Researcher: The target is DCN1-like protein, with the sequence: MDTEKLRALLPRLEQELKDTVKFKDFYQFTFTFAKNPGQKGLDLEMAVAYWNLVLSGRFKFLDLWNTFLLEHHKRSIPRDTWNLLLDFGNMIADDMSNYDEEGAWPVLIDDFVEYARPVVTGSKRSPF

The starting minibinder is: NSDSSKELEEAIKEFIELAEKFEDLFQRLYENRLKKMKKKGASDKEIEKLKKRHRKKQKALQAYFRRNLKELRKALKQ

A model of the two together, with the target as the first chain:
């Protein structure tokens, strides 16, 4: 009983450690590593390549996010957007119902939620 | 105990695999850029600058992974 309860908790504890200390540091390091010297932002092609590696299996909307960026011709990813995308992915509900448009999210993430919410809830009827 | 040590060891294995894929991606992106520069007739000086920057970044990346792996293994012994 006690051994089985402890075993059930271990995967959660490992995930929390990865998200709060080790993985977040690695994720933020990736932006600095991949960015060209002297540029403030990360080129979209580079961002997509590294996101597909580091967020695989960690961000449910990764493919939709990449599609959104390509359709909206975003060429450069700011550091704040890169950093906060991890936080967004960890907190966002499957239907995005818990997203707070009044929160301190980057505009690009606000725009993504507007784009994505009809698609993920199945409410999209006609394109504009 | 031994069950919690096994789960932490699995997490370390996954980190090592991620680090290897990350280094591989970095190498492939570099090789592609080098090929493009040569096709466009880049000078030997421009090519050498790219190679020098790549070696510097590769060392920084390896140091980063080594440092983080050491921290994870230290946690395993606790």
């Amino acid at each position: 009983m006690d051994t089985e309860k402890l075993r059930a908790l271990l995967p959660r504890l490992e995930q929390e450690l990865k998200d709060t200390v080790k993985f977040k540091d690695f994720y933020q390091f990736t932006f600095t590593f991949a960015k060209n010297p002297g540029q403030k932002g990360l080129d979209l092609e580079m961002a997509v390549a590294y996101w597909n590696l580091v967020l695989s299996g960690r961000f449910k909307f990764l493919d939709l996010w990449n599609t959104f960026l390509l359709e909206h011709h975003k060429r450069s990813i700011p550091r704040d957007t890169w950093n906060l995308l991890l936080d967004f992915g960890n907190m966002i509900a499957d239907d995005m119902s818990n997203y707070d448009e009044e929160g301190a999210w980057p505009v690009l993430i606000d725009d993504f939620v507007e784009y994505a919410r009809p698609v993920v809830t199945g409410s999209k009827r006609s394109p504009f | 105990n031994s069950d919690s040590s096994k789960e932490l060891e699995e997490a370390i294995k996954e980190f090592i695999e991620l680090a290897e894929k990350f280094e591989d991606l970095f190498q492939r992106l570099y090789e592609n850029r080098l090929k493009k520069m040569k096709k466009k007739g880049a000078s030997d000086k421009e090519i050498e600058k790219l190679k020098k920057r790549h070696r510097k970044k590769q060392k920084a990346l390896q140091a980063y992974f080594r440092r983080n792996l050491k921290e994870l293994r230290k946690a395993l012994k606790q």

Modeller: All the structures and effects on binding discussed here are computed, not measured.

Researcher: What happens with binder Glu7 to Gln, Leu29 to Gln and Leu72 to Phe?

Modeller: Only Leu29 has steady contacts, against target Met46 and Tyr50. The mutant is expected to be a far weaker binder, with no reliable pose. A polar amide may suit that hydrophobic patch poorly, though the other mutations could contribute.

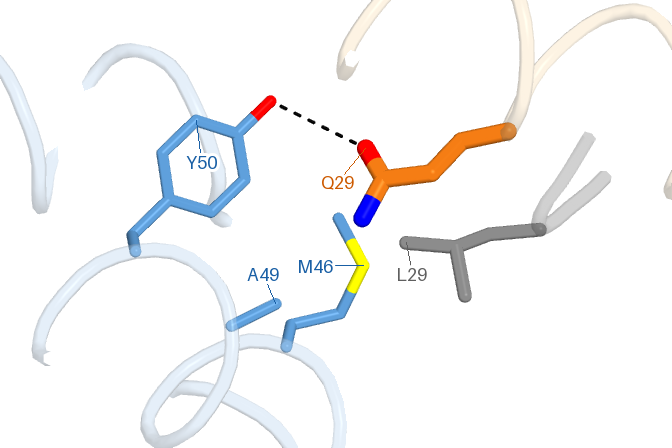
Binder Leu29 to Gln beside target Met46, Ala49 and Tyr50, with the old side chain gray, the new one orange and target residues blue. In every panel, a dashed line is a polar contact in that particular model; the discussion ignores those that don't recur across predictions.

Researcher: And binder Phe22 to Val, Leu29 to Ala and Phe65 to Val?

Modeller: Phe22 nestles among target Phe26, Thr30, Phe33, Tyr50, Leu53 and Val54, while Leu29 meets target Met46 and Tyr50, and Phe65 meets target Phe26. These mutations are expected to reduce affinity greatly. No convincing complex forms, probably because smaller side chains leave the hydrophobic interface underfilled.

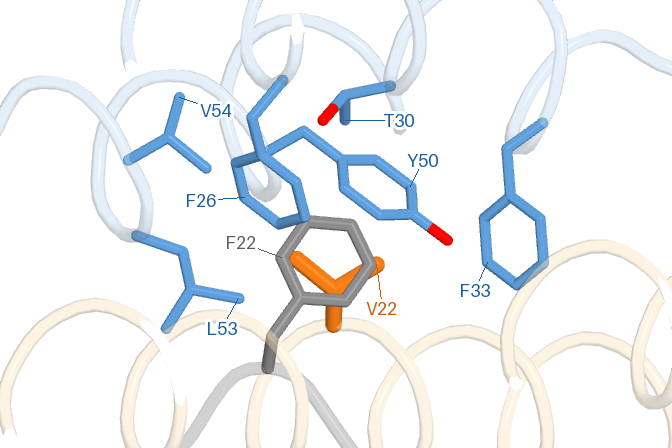
Binder Phe22 to Val among target Phe26, Thr30, Phe33, Tyr50, Leu53 and Val54.

Researcher: What about binder Ser4 to Glu with Ala11 to Leu?

Modeller: Neither original residue holds a steady contact. Affinity is expected to stay about the same, so the starting design remains the parent sequence. The pose shifts, with Glu4 grazing target Pro11 and Leu11 resting on target Asp19, apparently to little benefit.

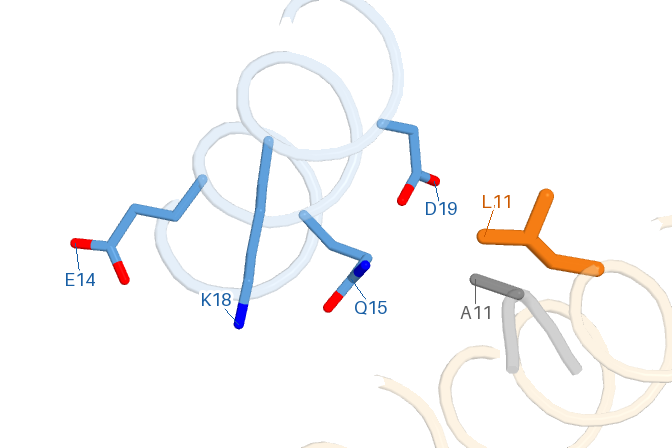
Binder Ala11 to Leu near target Glu14, Gln15, Lys18 and Asp19.

Researcher: Binder Glu7 to Leu with Phe15 to Trp?

Modeller: Both sit in the first helix without lasting target contacts. The pair is expected to enhance affinity and enters the parent sequence. In a shifted pose, Leu7 lies against target Arg12, and Trp15 against target Lys22 and Phe26. Leucine and the larger indole ring plausibly bury more surface, though their contributions cannot be separated.

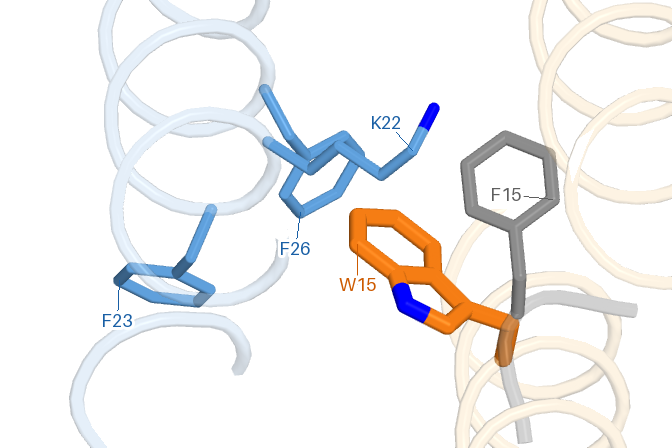
Binder Phe15 to Trp beside target Lys22, Phe23 and Phe26.

Researcher: How do binder Asn1 to Met, Phe22 to Tyr and Lys57 to Leu fare?

Modeller: Asn1 is free, Phe22 fills the target's aromatic pocket, and Lys57 lies on target Phe33, hydrogen bonding to its backbone. A much weaker binder is expected, without a dependable pose. The pocket may not accommodate a hydroxyl, and leucine's side chain cannot make that bond.

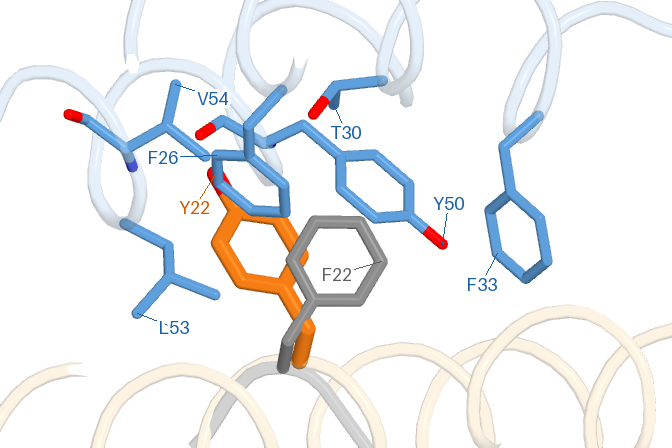
Binder Phe22 to Tyr, overlaid on the parent's pose, among target Phe26, Thr30, Phe33, Tyr50, Leu53 and Val54.

Researcher: And binder Phe26 to Leu with Arg53 to Ala?

Modeller: They touch target Phe33 and Pro37, respectively. The mutations are expected to reduce affinity sharply. Leu26 still reaches target Phe33, but Ala53 loses its contact, and binder Phe22 and Leu61 slip off target Phe33 and Phe29, respectively. That suggests a wider loosening.

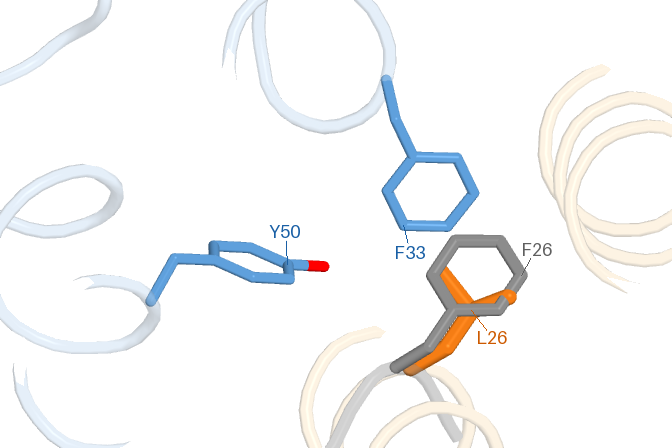
Binder Phe26 to Leu near target Phe33 and Tyr50.

Researcher: What about binder Leu8 to Ile, His54 to Tyr and Leu61 to Glu?

Modeller: Leu8 brushes target Gln15, His54 has no steady partner, and Leu61 covers target Phe29 and Phe33. This mutant is expected to be a stronger binder and becomes the parent sequence. Ile8 and Tyr54 add no contacts, Glu61 keeps only target Phe33, and binder Phe22 trades target Val54 for Phe29. The contacts don't clearly explain the gain.

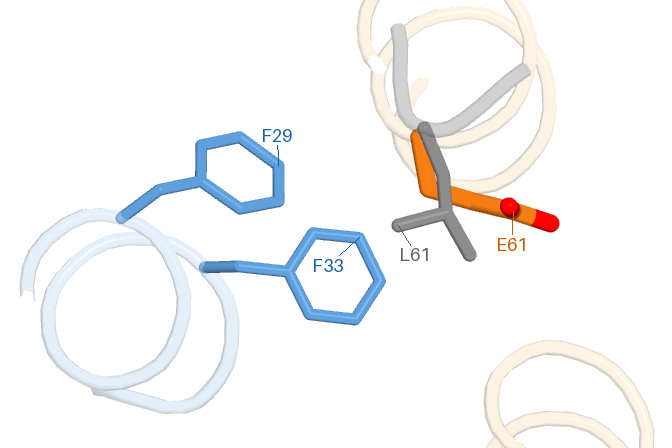
Binder Leu61 to Glu beside target Phe29 and Phe33.

Researcher: Binder Phe22 to His, Lys57 to Tyr and Tyr64 to Trp?

Modeller: Phe22 occupies the pocket and Lys57 holds target Phe33. Tyr64 lies on target Phe26 and Phe29, hydrogen bonding to target Asp25 and the Phe26 backbone. Affinity is expected to fall steeply, and no pose is trustworthy. Histidine may be too polar for the pocket, and the other mutations could disrupt hydrogen bonds.

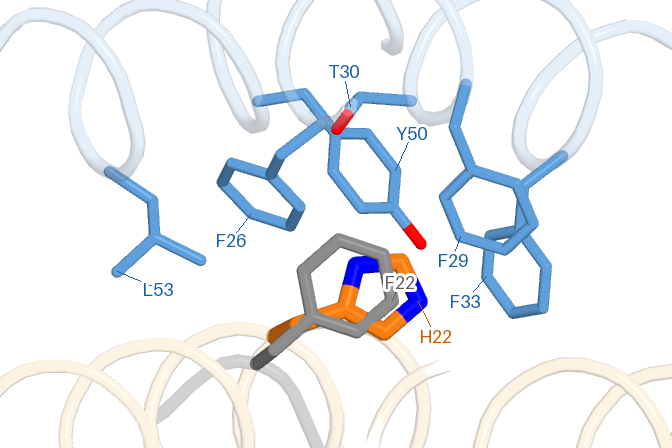
Binder Phe22 to His, overlaid on the parent's pose, among target Phe26, Phe29, Thr30, Phe33, Tyr50 and Leu53.

Researcher: What does binder Ala11 to Gln do alone?

Modeller: Ala11 just reaches target Asp19. The mutation is expected to enhance affinity and joins the parent sequence. Gln11 rests on that aspartate and hydrogen bonds to target Gln15, while binder Trp15 gains a hydrogen bond to target Asp19. Although binder Leu72 eases off target Lys22, the amide seems well matched to this polar edge.

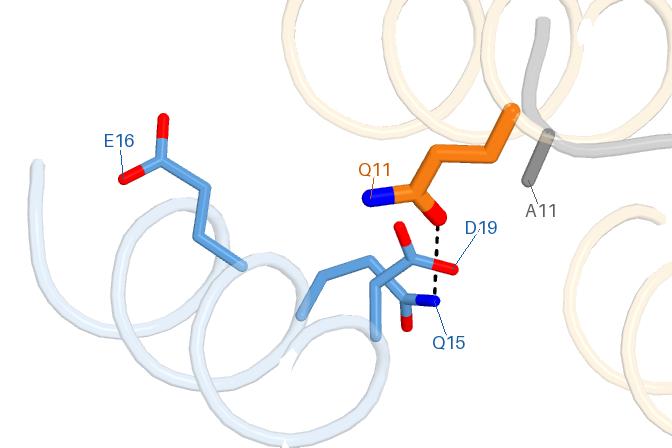
Binder Ala11 to Gln near target Gln15, Glu16 and Asp19.

Researcher: And binder Ile8 to Asp?

Modeller: Ile8 now sits against target Gln15. The mutant is expected to be a far weaker binder. Asp8 makes no steady contact, binder Leu7 leaves target Gln15, and binder Gln11 replaces Trp15 in bonding to target Asp19. Nonpolar bulk here probably helps seat the neighboring residues.

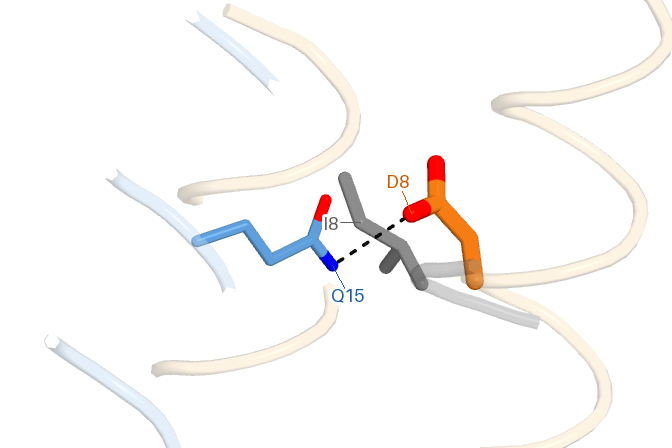
Binder Ile8 to Asp beside target Gln15.

Researcher: Binder Lys57 to Val with Glu61 to Val?

Modeller: Both touch target Phe33, and Lys57 bonds to its backbone. The pair is expected to reduce affinity greatly, leaving no credible pose. Valine is short, lacks a side-chain hydrogen bond donor and favors helices less, any of which could matter.

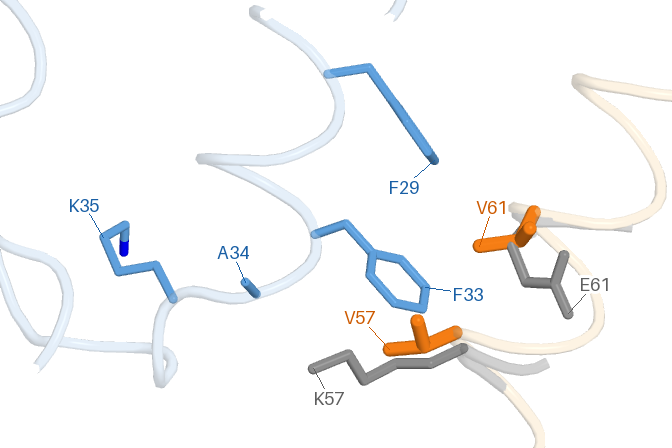
Binder Lys57 to Val and Glu61 to Val, overlaid on the parent's pose, near target Phe29, Phe33, Ala34 and Lys35.

Researcher: What about binder Leu25 to Ile with Leu72 to Ala?

Modeller: Leu25 contacts target Ala49, Tyr50 and Leu53, while Leu72 skims target Gln15 and Lys22. A much weaker binder is expected. Ile25 misses target Ala49, Ala72 touches nothing steadily, and binder Trp15 loses target Asp19, Lys22 and Phe23. Altered branching or lost bulk may unsettle the fit.

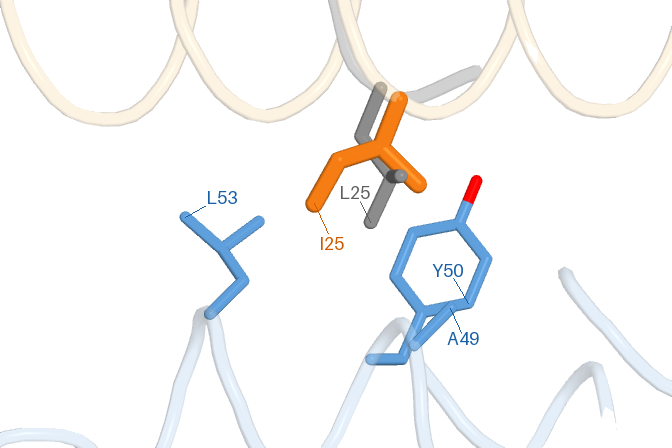
Binder Leu25 to Ile beside target Ala49, Tyr50 and Leu53.

Researcher: And binder Lys21 to Arg?

Modeller: Lys21 leans on target Leu53. Affinity is expected to be essentially unchanged, and the parent sequence keeps lysine. Arginine makes the same contact, presumably through its similar aliphatic stem.

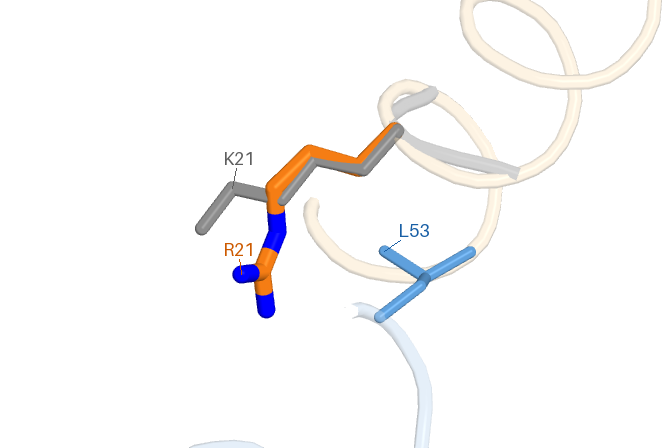
Binder Lys21 to Arg beside target Leu53.

Researcher: Binder Lys36 to Arg with Leu72 to Asp?

Modeller: Lys36 grazes target Glu45, and Leu72 grazes target Gln15 and Lys22. The mutant is expected to bind about equally well and is not carried forward. Arg36 has no steady contact. Asp72 hydrogen bonds to target Gln15 and takes over binder Glu71's salt bridge to target Lys22, but sits near negatively charged target Asp19, so gains and losses may cancel.

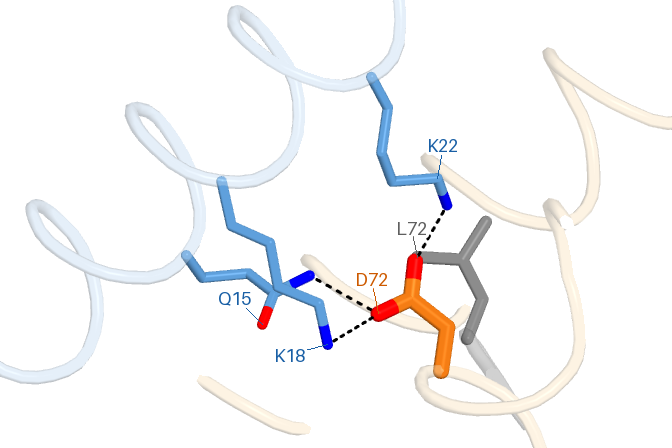
Binder Leu72 to Asp near target Gln15, Lys18 and Lys22.

Researcher: How about binder Ser4 to Arg, Gln11 to Met and Lys13 to Arg?

Modeller: Ser4 brushes target Pro11 and Arg12, Gln11 engages target Gln15 and Asp19, and Lys13 is free. These mutations are expected to reduce affinity. The arginines make little or no contact. Met11 touches both of glutamine's partners but lacks its hydrogen bond, a plausible cause.

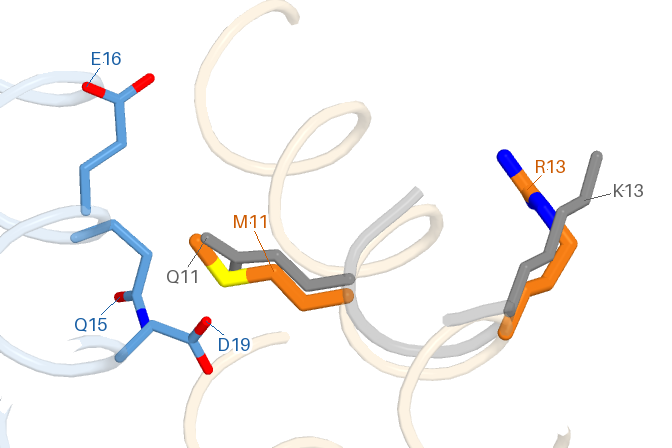
Binder Gln11 to Met and Lys13 to Arg, with target Gln15, Glu16 and Asp19.

Researcher: Binder Leu7 to Glu, Phe26 to Leu and Arg53 to Phe?

Modeller: Leu7 spans target Arg12, Gln15 and Glu16, Phe26 meets target Phe33, and Arg53 meets target Pro37. The mutant is expected to be a far weaker binder. Leu26 and Phe53 keep those partners, but Glu7 disengages, and binder Gln11 and Trp15 lose their original hydrogen bonds. Lost leucine packing may be responsible, though Phe26 to Leu was also in an earlier unfavorable mutant.

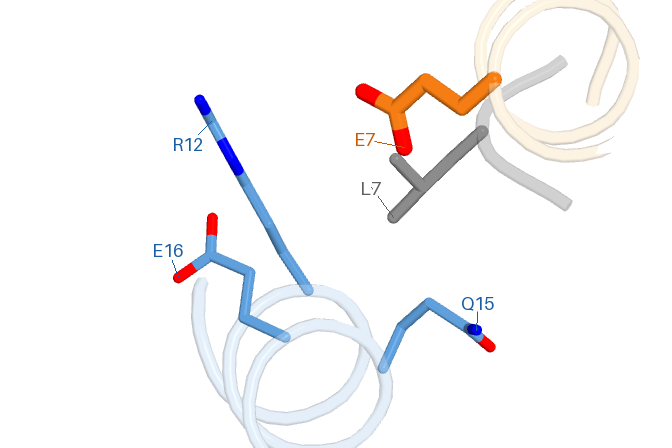
Binder Leu7 to Glu near target Arg12, Gln15 and Glu16.

Researcher: And binder Ile8 to Pro with Leu72 to Lys?

Modeller: Ile8 rests on target Gln15, and Leu72 lightly touches target Gln15 and Lys22. The pair is expected to reduce affinity sharply. Lys72 forms a salt bridge with target Asp19, but binder Pro8 and Leu7 lose target Gln15, and the hydrogen bonds from binder Gln11 and Trp15 disappear. Proline probably distorts the helix.

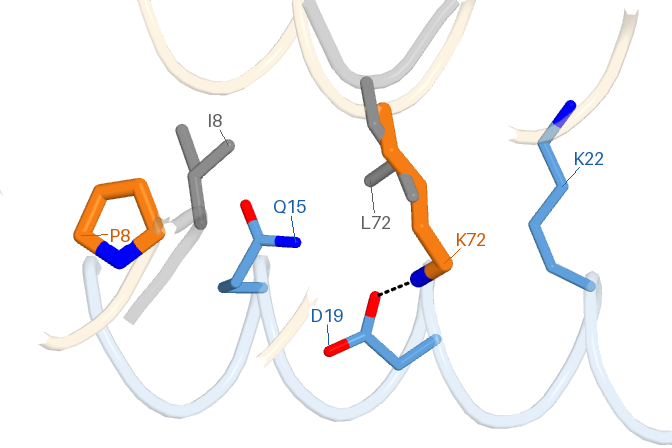
Binder Leu72 to Lys and Ile8 to Pro, with target Gln15, Asp19 and Lys22.

Researcher: What about binder Trp15 to Met, Lys57 to Trp and Ala75 to Gln?

Modeller: Trp15 bonds to target Asp19 and covers target Lys22, Phe23 and Phe26. Lys57 holds target Phe33, and Ala75 skims target Gln15. A much weaker binder is expected, with no reliable pose. Losing the indole or lysine's backbone bond could each explain it.

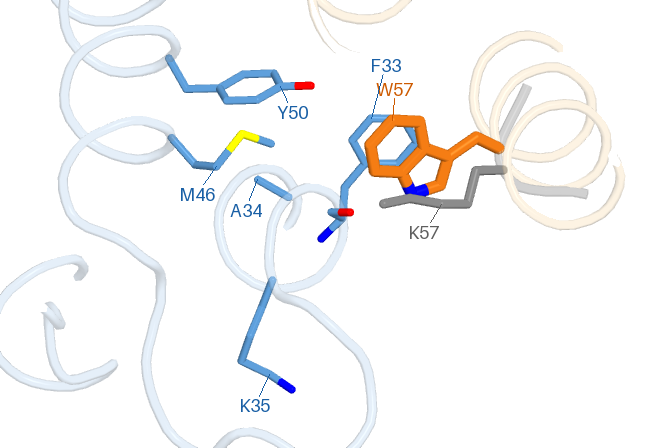
Binder Lys57 to Trp, overlaid on the parent's pose, near target Phe33, Ala34, Lys35, Met46 and Tyr50.

Researcher: And binder Gln11 to Leu?

Modeller: Gln11 hydrogen bonds to target Gln15 and lies against target Asp19. The mutation is expected to reduce affinity greatly, and no convincing pose emerges. Leucine cannot make that bond, yet it seemed harmless in the starting design, so its cost probably depends on the surrounding mutations and shifted pose.

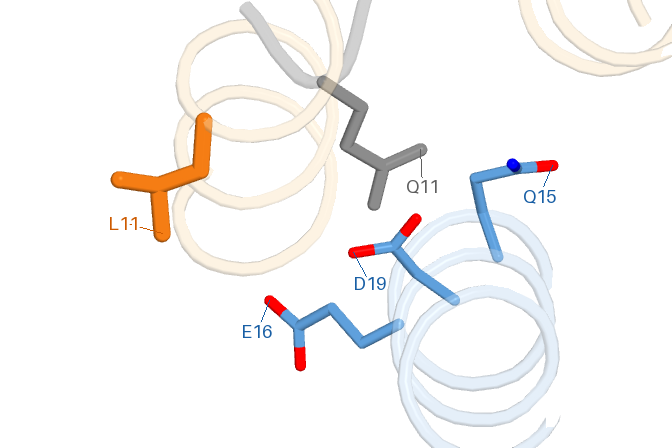
Binder Gln11 to Leu, overlaid on the parent's pose, near target Gln15, Glu16 and Asp19.

Researcher: Which design comes out best?

Modeller: The one combining binder Glu7 to Leu, Leu8 to Ile, Ala11 to Gln, Phe15 to Trp, His54 to Tyr and Leu61 to Glu. It is expected to be a far stronger binder than the start, with a confidently modelled interface.

Its sequence is: NSDSSKLIEEQIKEWIELAEKFEDLFQRLYENRLKKMKKKGASDKEIEKLKKRYRKKQKAEQAYFRRNLKELRKALKQ

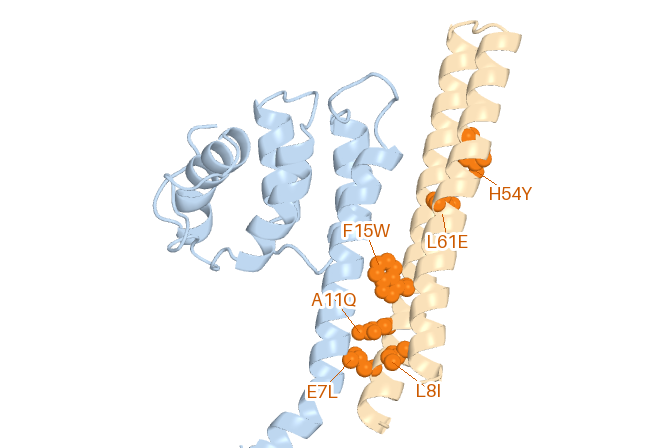
The final complex, with the target pale blue, the binder pale orange and side chains that differ from the start as orange spheres.

Researcher: What does this target want from a binder?

Modeller: The predictions favor a hydrophobic core, with binder Phe22 in the aromatic pocket, surrounded by binder Leu18, Leu25, Phe26, Leu29 and Phe65. At the rim, they favor hydrogen bonding and complementary charge: binder Lys57 to the target Phe33 backbone, binder Tyr64 to target Asp25, and binder Asn68 and Glu71 to target Lys22. Along the target helix from Arg12 to Phe26, they favor aliphatic side chains at binder positions 7 and 8, glutamine at 11 and tryptophan at 15.

They disfavor aspartate or proline at binder position 8, and leucine at 11 in this design. Shrinking the core, making it polar or replacing binder Lys57 also looks risky, although that evidence comes from combined mutations.